# Reading the interface between a minibinder and a BadM/Rrf2 regulator

The target is a BadM/Rrf2 family transcriptional regulator from Bacillota, possibly a single domain of it.

Target sequence: MKISTKGRYGLMLLVDLAEQQSDQPISLKSIAERNNLSEHYLEQLIAPLRNGGFVRSIRGAYGGYVLARHPREIVIEDVLLALEGPITIVDEEIDDGLQVLWDRLREAIHDVLSSMTLQDLVELRQGSSQGYMYYI

Starting minibinder, 82 residues: SEEEKKKEYEKFQKEYNKKVNEFIKRAKKAKNEEIKEEIWEYIEKILEAILEGQSGIGLGMYIRNAKEYVEKILELLEEEKQ

Modelled complex:
């Protein structure tokens, strides 16, 4: 099982928005610079994140993005579903006789991701005191 | 040597994020949807190499892989022009 590049970058984008603790719109350029990420790749993630209700776009010369909901109300599983769809352990077409094992893994992953919020990720990252982005 | 690896990673990260930005701009202009999809797949492989290289473990391999992905993208972009 692997969280996709979309999922990882999308979570990094949301964590940065939450960390700024700002009512003011935040530009993708500033998020990219703070985290040493590709701005144009972050642009690709906006539509699914907005459609999922996690960010809002603010128009204008000083426009940008804000969280659409409080970080404590953003469940990590919902973010990953919006970005990459259901988590796949093995190809659904494979019948290897081990489906009970894969179902148990899927349930364990669901239990973790559905119990965590964006606020939890913010607190984990701030508690680390590291100079650059961790794997979330 | 951990400091040297951190500096090497930061250089890799900065350089290849710039390449990715340029490739995304060019991929948006591509007319052939099959070539465009292939370019996007390689872009995401570069981004994955950047994320995976952050620990410093296997950094040389991730840099070599990213160089190969860049070469593939350049080939695909050249095919698009023909």
């Amino acid at each position: 099982m692997k969280i996709s590049t979309k999922g990882r970058y999308g979570l990094m984008l949301l964590v940065d928005l939450a960390e700024q603790q700002s009512d003011q719109p935040i530009s993708l350029k500033s998020i990219a610079e703070r985290n040493n990420l590709s701005e144009h790749y972050l642009e690709q993630l906006i539509a699914p994140l907005r459609n999922g209700g996690f960010v809002r776009s603010i128009r204008g010369a000083y426009g940008g993005y804000v969280l659409a909901r409080h970080p404590r109300e953003i469940v990590i599983e919902d973010v990953l579903l919006a970005l990459e769809g259901p988590i796949t352990i093995v190809d659904e077409e494979i019948d290897d006789g081990l489906q009970v094992l894969w179902d148990r893994l899927r349930e364990a992953i669901h239990d973790v991701l559905s119990s965590m919020t964006l606020q939890d990720l913010v607190e984990l990252r701030q508690g680390s005191s590291q100079g650059y982005m961790y794997y979330i | 040597s951990e400091e040297e690896k951190k500096k090497e990673y930061e250089k890799f990260q900065k350089e290849y994020n710039k390449k990715v930005n340029e490739f995304i701009k060019r991929a948006k202009k591509a007319k052939n949807e099959e070539i465009k999809e292939e370019i996007w797949e390689y872009i995401e492989k570069i981004l994955e190499a950047i994320l995976e290289g952050q620990s410093g473990i296997g950094l040389g391999m991730y840099i070599r892989n990213a160089k190969e992905y860049v070469e593939k993208i350049l080939e695909l972009l050249e095919e698009e022009k023909q």

The site spans two stretches of the target: K2, T5, K6, R8, Y9 and M12 near the N terminus, and N36 through Y41 with E43 and Q44. Binder helix 1 lies against the second stretch, while helix 2 reaches both. Every structure here, and every gain, loss or tie, is computed rather than measured.

Each design makes replacements in the parent sequence, meaning the best binder so far.

## Helix 2 and the target's N-terminal stretch

Problem: Does L51K make this a weaker binder?

Solution: Yes, it is predicted to be far weaker. Binder L51 nestles against target R8, Y9 and M12, whereas the lysine design cannot be placed reliably. A positive charge probably suits neither this nonpolar packing nor the nearby arginine.

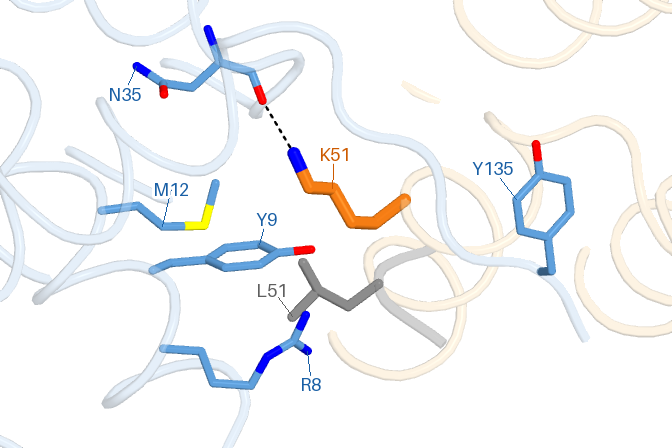
L51K near target R8, Y9 and M12, with the old side chain gray, the new one orange and target residues blue. These views use one predicted model apiece and draw its polar contacts as dashes; the text follows the consensus of the predictions, so the two can differ.

Problem: For E48D, in which direction does binding move, if any?

Solution: Predicted binding stays about level, and the parent sequence is kept. Binder E48 touches target K2 and forms a salt bridge with it. The shorter aspartate gives up the packing but pairs with both target K2 and R8, suggesting that either acid can serve.

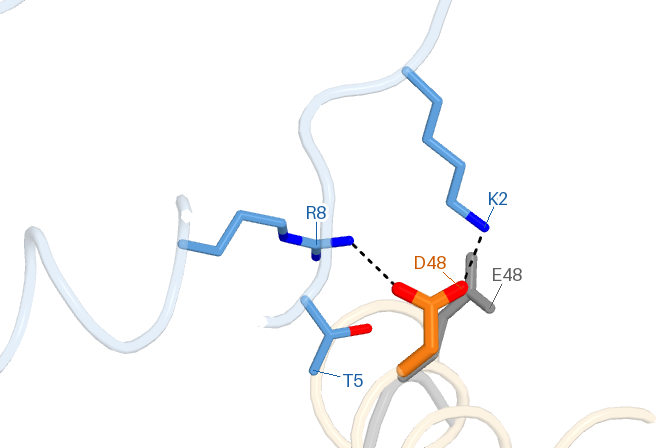
E48D beside target K2, T5 and R8.

Problem: Is E52Y likely to reinforce the interaction?

Solution: No, it is expected to undermine it. The salt bridge from binder E52 to target R8 becomes a hydrogen bond from neutral tyrosine. Binder E48 picks up a salt bridge to that arginine, apparently without making up the difference.

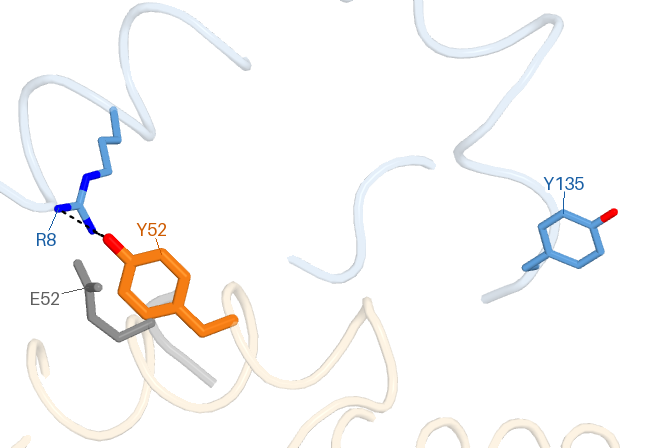
E52Y with target R8 and Y135.

Problem: Predict the consequence of L51P for target engagement.

Solution: Much weaker engagement is predicted. No dependable binding arrangement emerges once the leucine against target R8, Y9 and M12 is gone. Proline lacks a backbone amide hydrogen and may also distort helix 2.

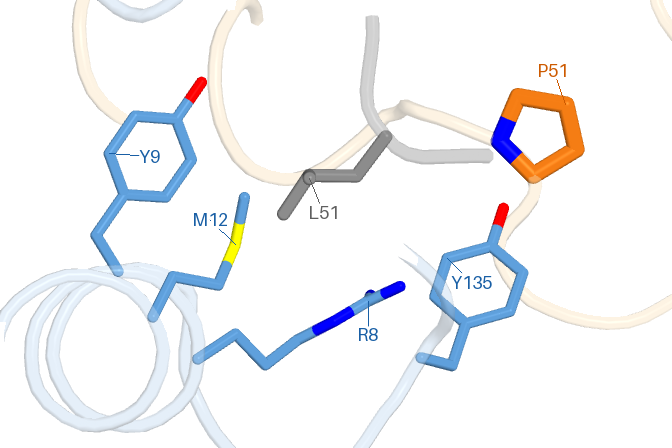
L51P overlaid on the parent's pose, with target R8, Y9 and M12.

## Both helices around target S38 to Q44

Problem: Does N21D outperform the parent sequence at binding?

Solution: Yes, it is predicted to, and D21 is carried forward. Like asparagine, aspartate rests against target S38 and H40 and hydrogen-bonds to S38 and the H40 backbone. It adds a bond to the backbone of target E39. A target helix begins here, and exposed amide groups at a helix start generally welcome negative charge, which may explain the gain.

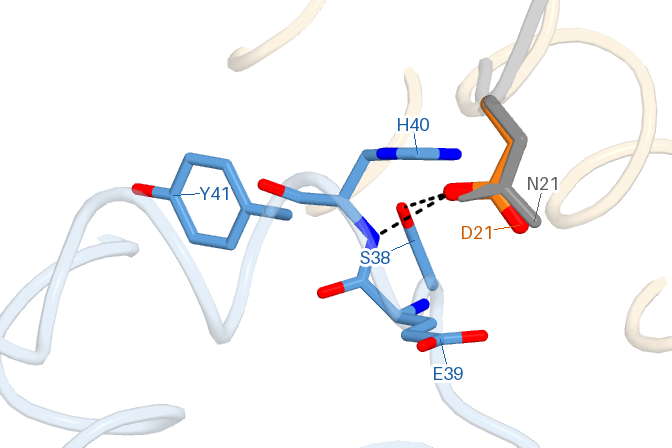
N21D beside target S38, E39, H40 and Y41.

Problem: Would L47T weaken the binder's hold?

Solution: Yes, the modelled hold is weaker. Binder L47 lies against target T5, Y9 and Y41; the smaller, polar threonine loses T5 and a backbone hydrogen bond to Y9. Reduced nonpolar coverage is a plausible cause, though other contacts shift too. Binder N17 gains contact with target S38, while binder Q13 and K28 lose their bonds to target N36 and E43, respectively.

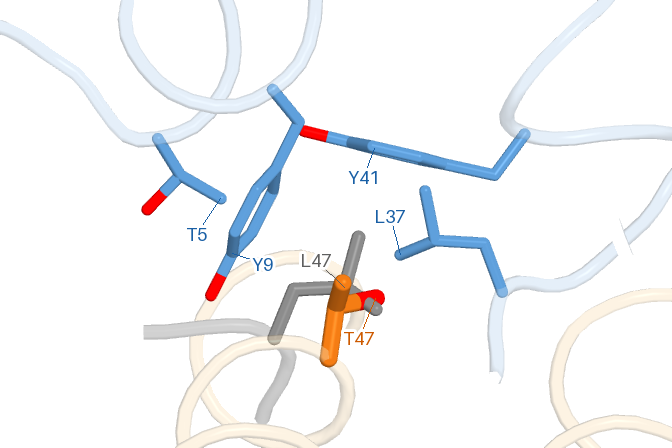
L47T among target T5, Y9, L37 and Y41.

Problem: Indicate the direction of any change in binding with K28N.

Solution: Essentially no change is computed, so K28 stays. The salt bridge to target E43 disappears, and asparagine only grazes target Q44. That charge pair seems to contribute little.

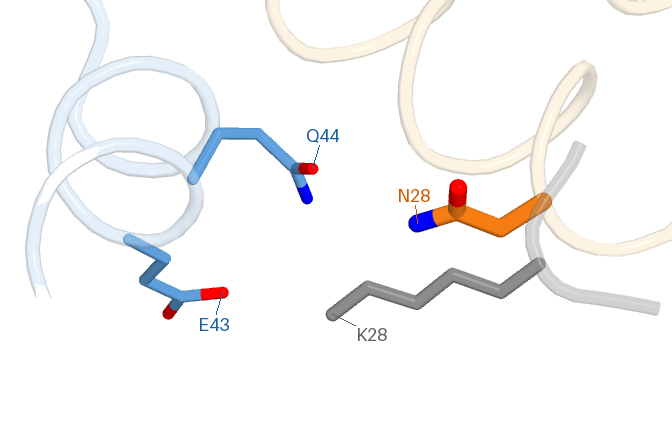
K28N near target E43 and Q44.

Problem: Is the interaction likely to be reinforced by F23L?

Solution: Yes, reinforcement is predicted, and L23 joins the parent sequence. Neither side chain makes lasting contact with the target, although binder E44 gains packing against target T5. The effect may be indirect, perhaps through the binder's own packing; the contacts do not settle it.

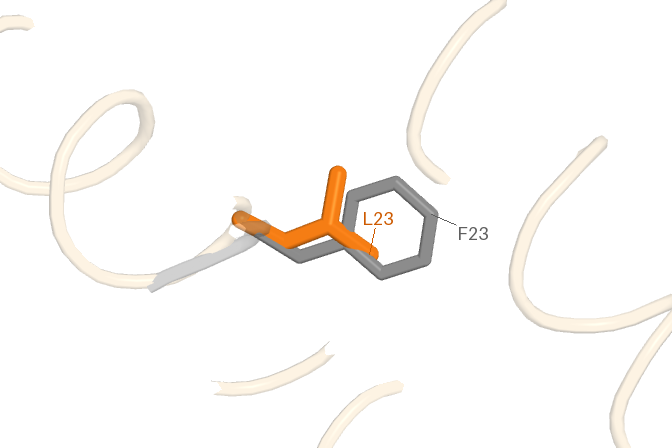
F23L, with no target residue close enough to draw.

Problem: What does D21S do to target engagement?

Solution: Engagement is expected to fall sharply. Serine keeps the hydrogen bond to target S38 and still touches target H40, but loses the bonds to the E39 and H40 backbone. Short and uncharged, it probably cannot satisfy the helix start as aspartate does. Added packing between binder E48 and target K2 does not compensate.

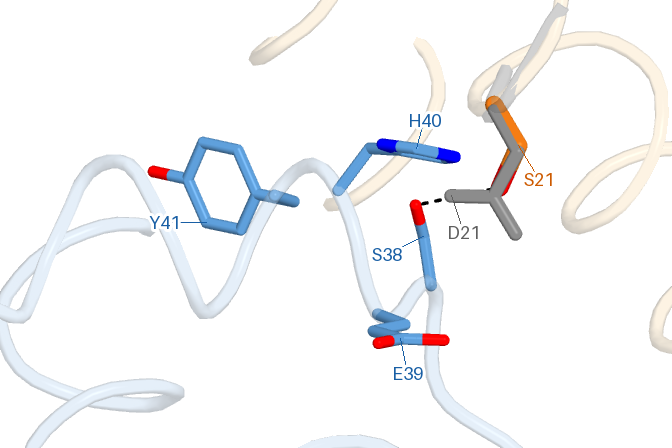
D21S beside target S38, E39, H40 and Y41.

## Along the binding face of helix 2

Problem: Does the L47K design bind better than the parent sequence?

Solution: No, it is predicted to underperform badly. Leucine fits against target T5, Y9 and Y41, but lysine yields no trustworthy placement. The likely difficulty is burying a charge in this largely aromatic patch.

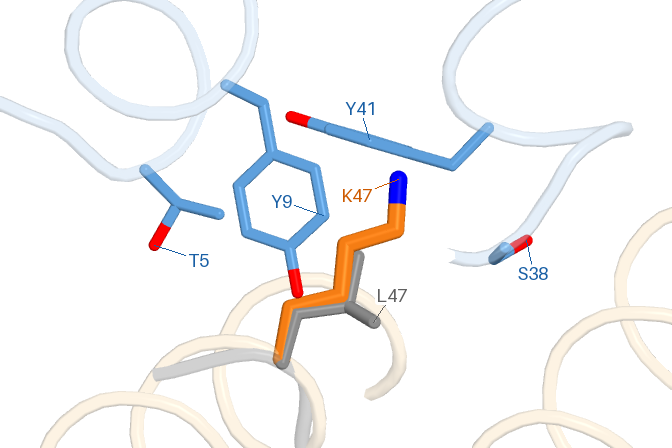
L47K overlaid on the parent's pose, with target T5, Y9, S38 and Y41.

Problem: Is the binder weaker with E44D?

Solution: Yes, its computed binding is weaker. Aspartate preserves the hydrogen bonds to target T5 and Y41 but loses glutamate's packing against target T5, K6 and Y41. Binder E48 gains contact with target K2. Since the charge is unchanged, side-chain length appears to matter here.

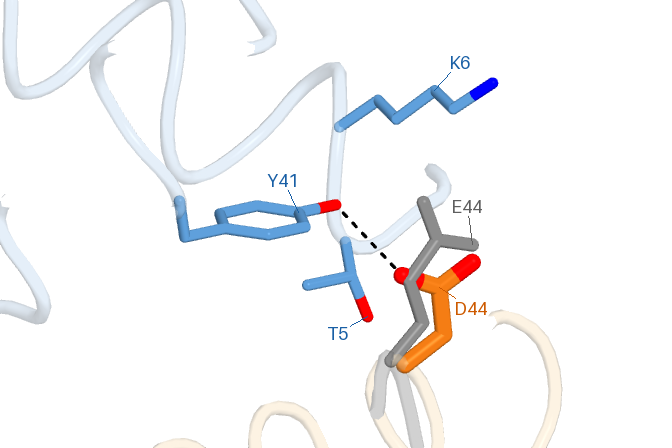
E44D with target T5, K6 and Y41.

Problem: Which way, if either, does E48K move binding?

Solution: Steeply downward, in the prediction. A salt bridge with target K2 gives way to two positive charges close together, and binder E44 loses its contacts with target T5. Given that aspartate is tolerated at this position, charge reversal is the probable cause.

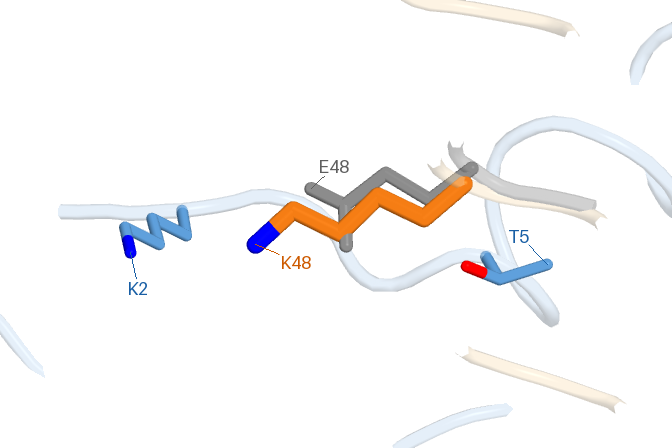
E48K near target K2 and T5.

Problem: Should L51E be expected to reinforce the interaction?

Solution: No, it is predicted to undermine it severely. Glutamate forms a salt bridge with target R8 but abandons leucine's contacts with target Y9 and M12. Binder E52 gains a bridge to target K2, while binder E44 loses contacts with target T5 and K6. The new charge pairs seem a poor exchange for packing.

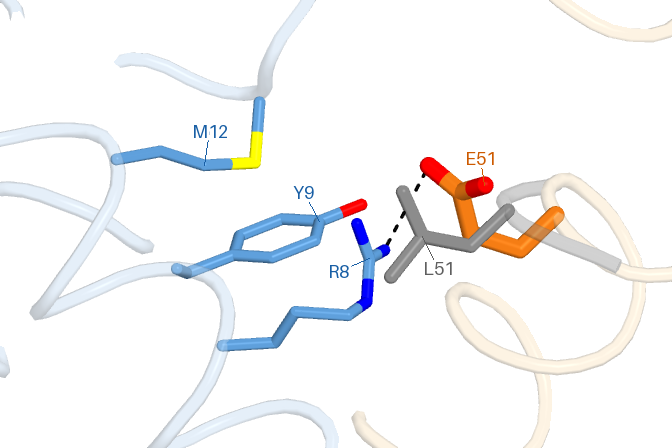
L51E beside target R8, Y9 and M12.

Problem: Predict how E37K and W40F together affect engagement.

Solution: Stronger engagement is predicted, and both replacements are carried forward. Binder position 37 has no persistent target contact before or after. Binder W40 touches target Y41 and Q44, whereas F40 touches only Q44. These contacts do not explain the gain, and neither replacement can be credited alone.

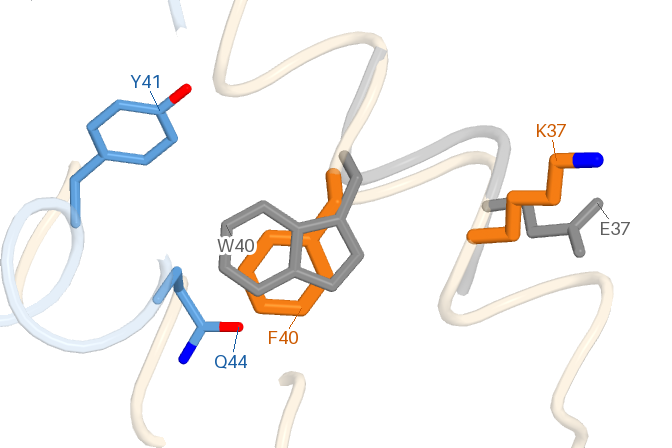
W40F and E37K, with target Y41 and Q44.

Problem: Does L51Y outperform the parent sequence?

Solution: No, it underperforms in modelled binding. Tyrosine keeps contact with target R8 but loses target Y9 and M12. Binder E52 switches its salt bridge from target R8 to K2, and binder D21 adds a hydrogen bond to target H40. Even a large aromatic residue falls short, suggesting that leucine's shape matters along with its nonpolar character.

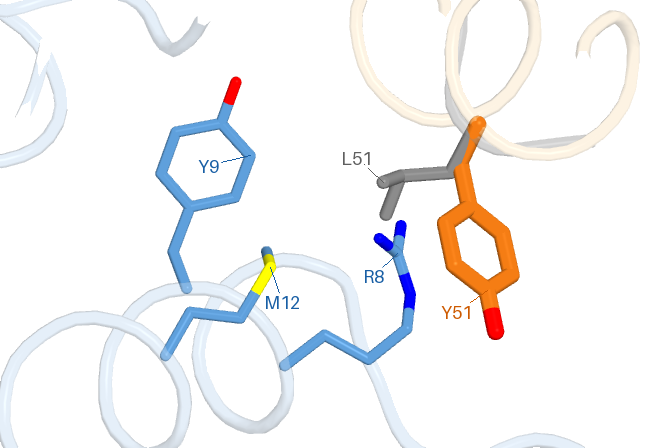
L51Y beside target R8, Y9 and M12.

## The surroundings of target H40 and Y41

Problem: Do K28F and E44D together make a weaker binder?

Solution: Yes, a far weaker one is predicted. Binder position 28 trades its salt bridge with target E43 for contact with target Q44, which binder F40 no longer touches. Binder D44 keeps its hydrogen bonds but loses packing against target T5, K6 and Y41 and a salt bridge to K6. E44D alone is unfavorable in an earlier parent, so it probably contributes; the share of K28F is unresolved.

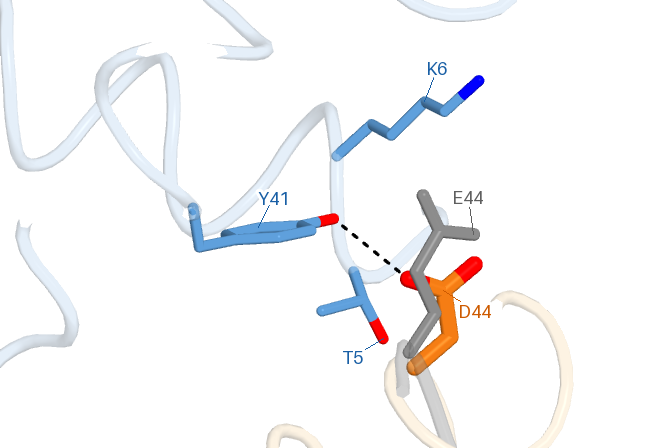
The E44D replacement of this pair, with target T5, K6 and Y41.

Problem: For K25E, give the direction of any change in binding.

Solution: Upward: predicted binding improves, and E25 enters the parent sequence. Glutamate keeps lysine's packing against target H40 and adds a hydrogen bond to it. That bond may outweigh two apparent costs: binder E25 sits near the like-charged target E43, and binder K28 loses its salt bridge to that residue.

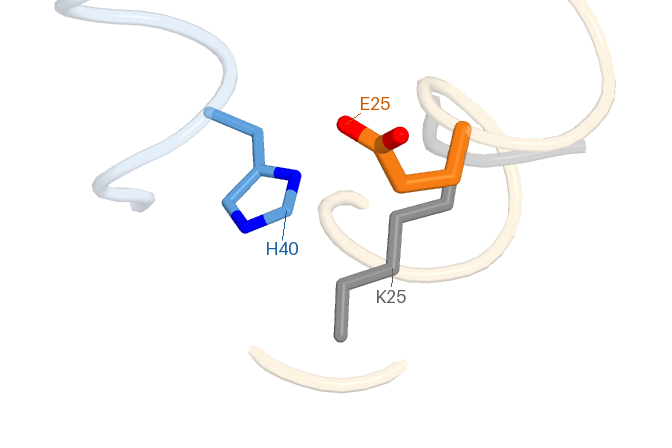
K25E beside target H40.

Problem: Is E44Y likely to strengthen the interaction?

Solution: No, it is expected to weaken it greatly. Glutamate fits against target T5, K6 and Y41, with hydrogen bonds to T5 and Y41, while the tyrosine design has no reliable bound structure. The neutral ring may be too bulky for this space.

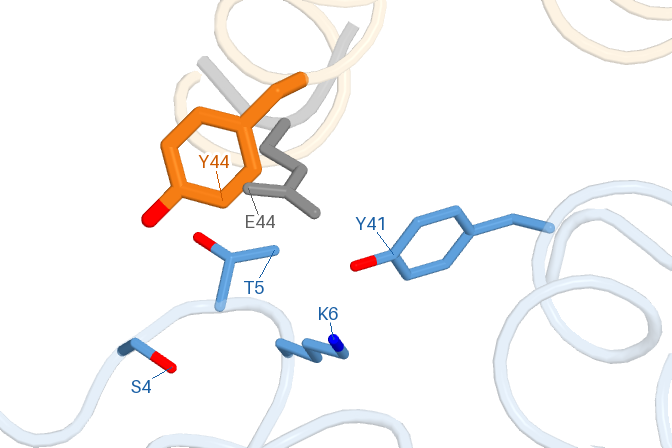
E44Y among target S4, T5, K6 and Y41.

## The whole interface

The best design combines N21D, F23L, K25E, E37K and W40F. It is predicted to bind far better than the starting binder, with a confidently modelled interface.

Final sequence: SEEEKKKEYEKFQKEYNKKVDELIERAKKAKNEEIKKEIFEYIEKILEAILEGQSGIGLGMYIRNAKEYVEKILELLEEEKQ

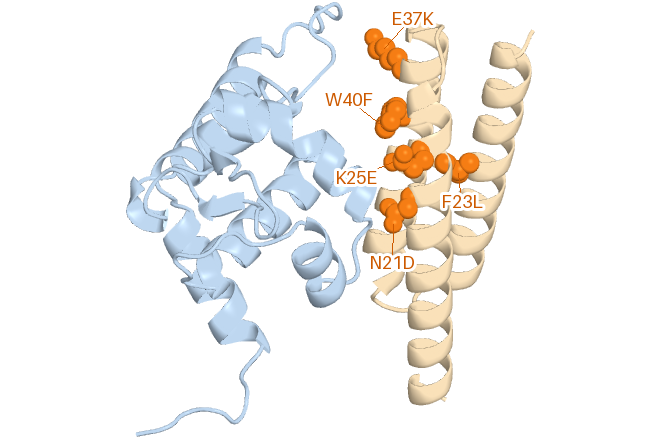
The final complex, with the target pale blue, the binder pale orange and side chains that differ from the start as orange spheres.

On binder helix 2, the predictions favor leucine at 47, against target T5, Y9 and Y41, and at 51, against target R8, Y9 and M12. Around them they favor acids: glutamate at 44 for its reach, either acid at 48 facing target K2, and glutamate at 52 facing target R8.

On binder helix 1, they favor aspartate at 21 for the backbone of target E39 and H40, and glutamate at 25 for target H40. The salt bridge from binder position 28 appears dispensable. Binder L23 and the K37/F40 pair are also favored, for reasons the contacts leave open.

The predictions argue against charge, proline or tyrosine at binder position 51, threonine or lysine at 47, lysine at 48, tyrosine at 52, serine at 21, and a shorter acid or bulky tyrosine at 44.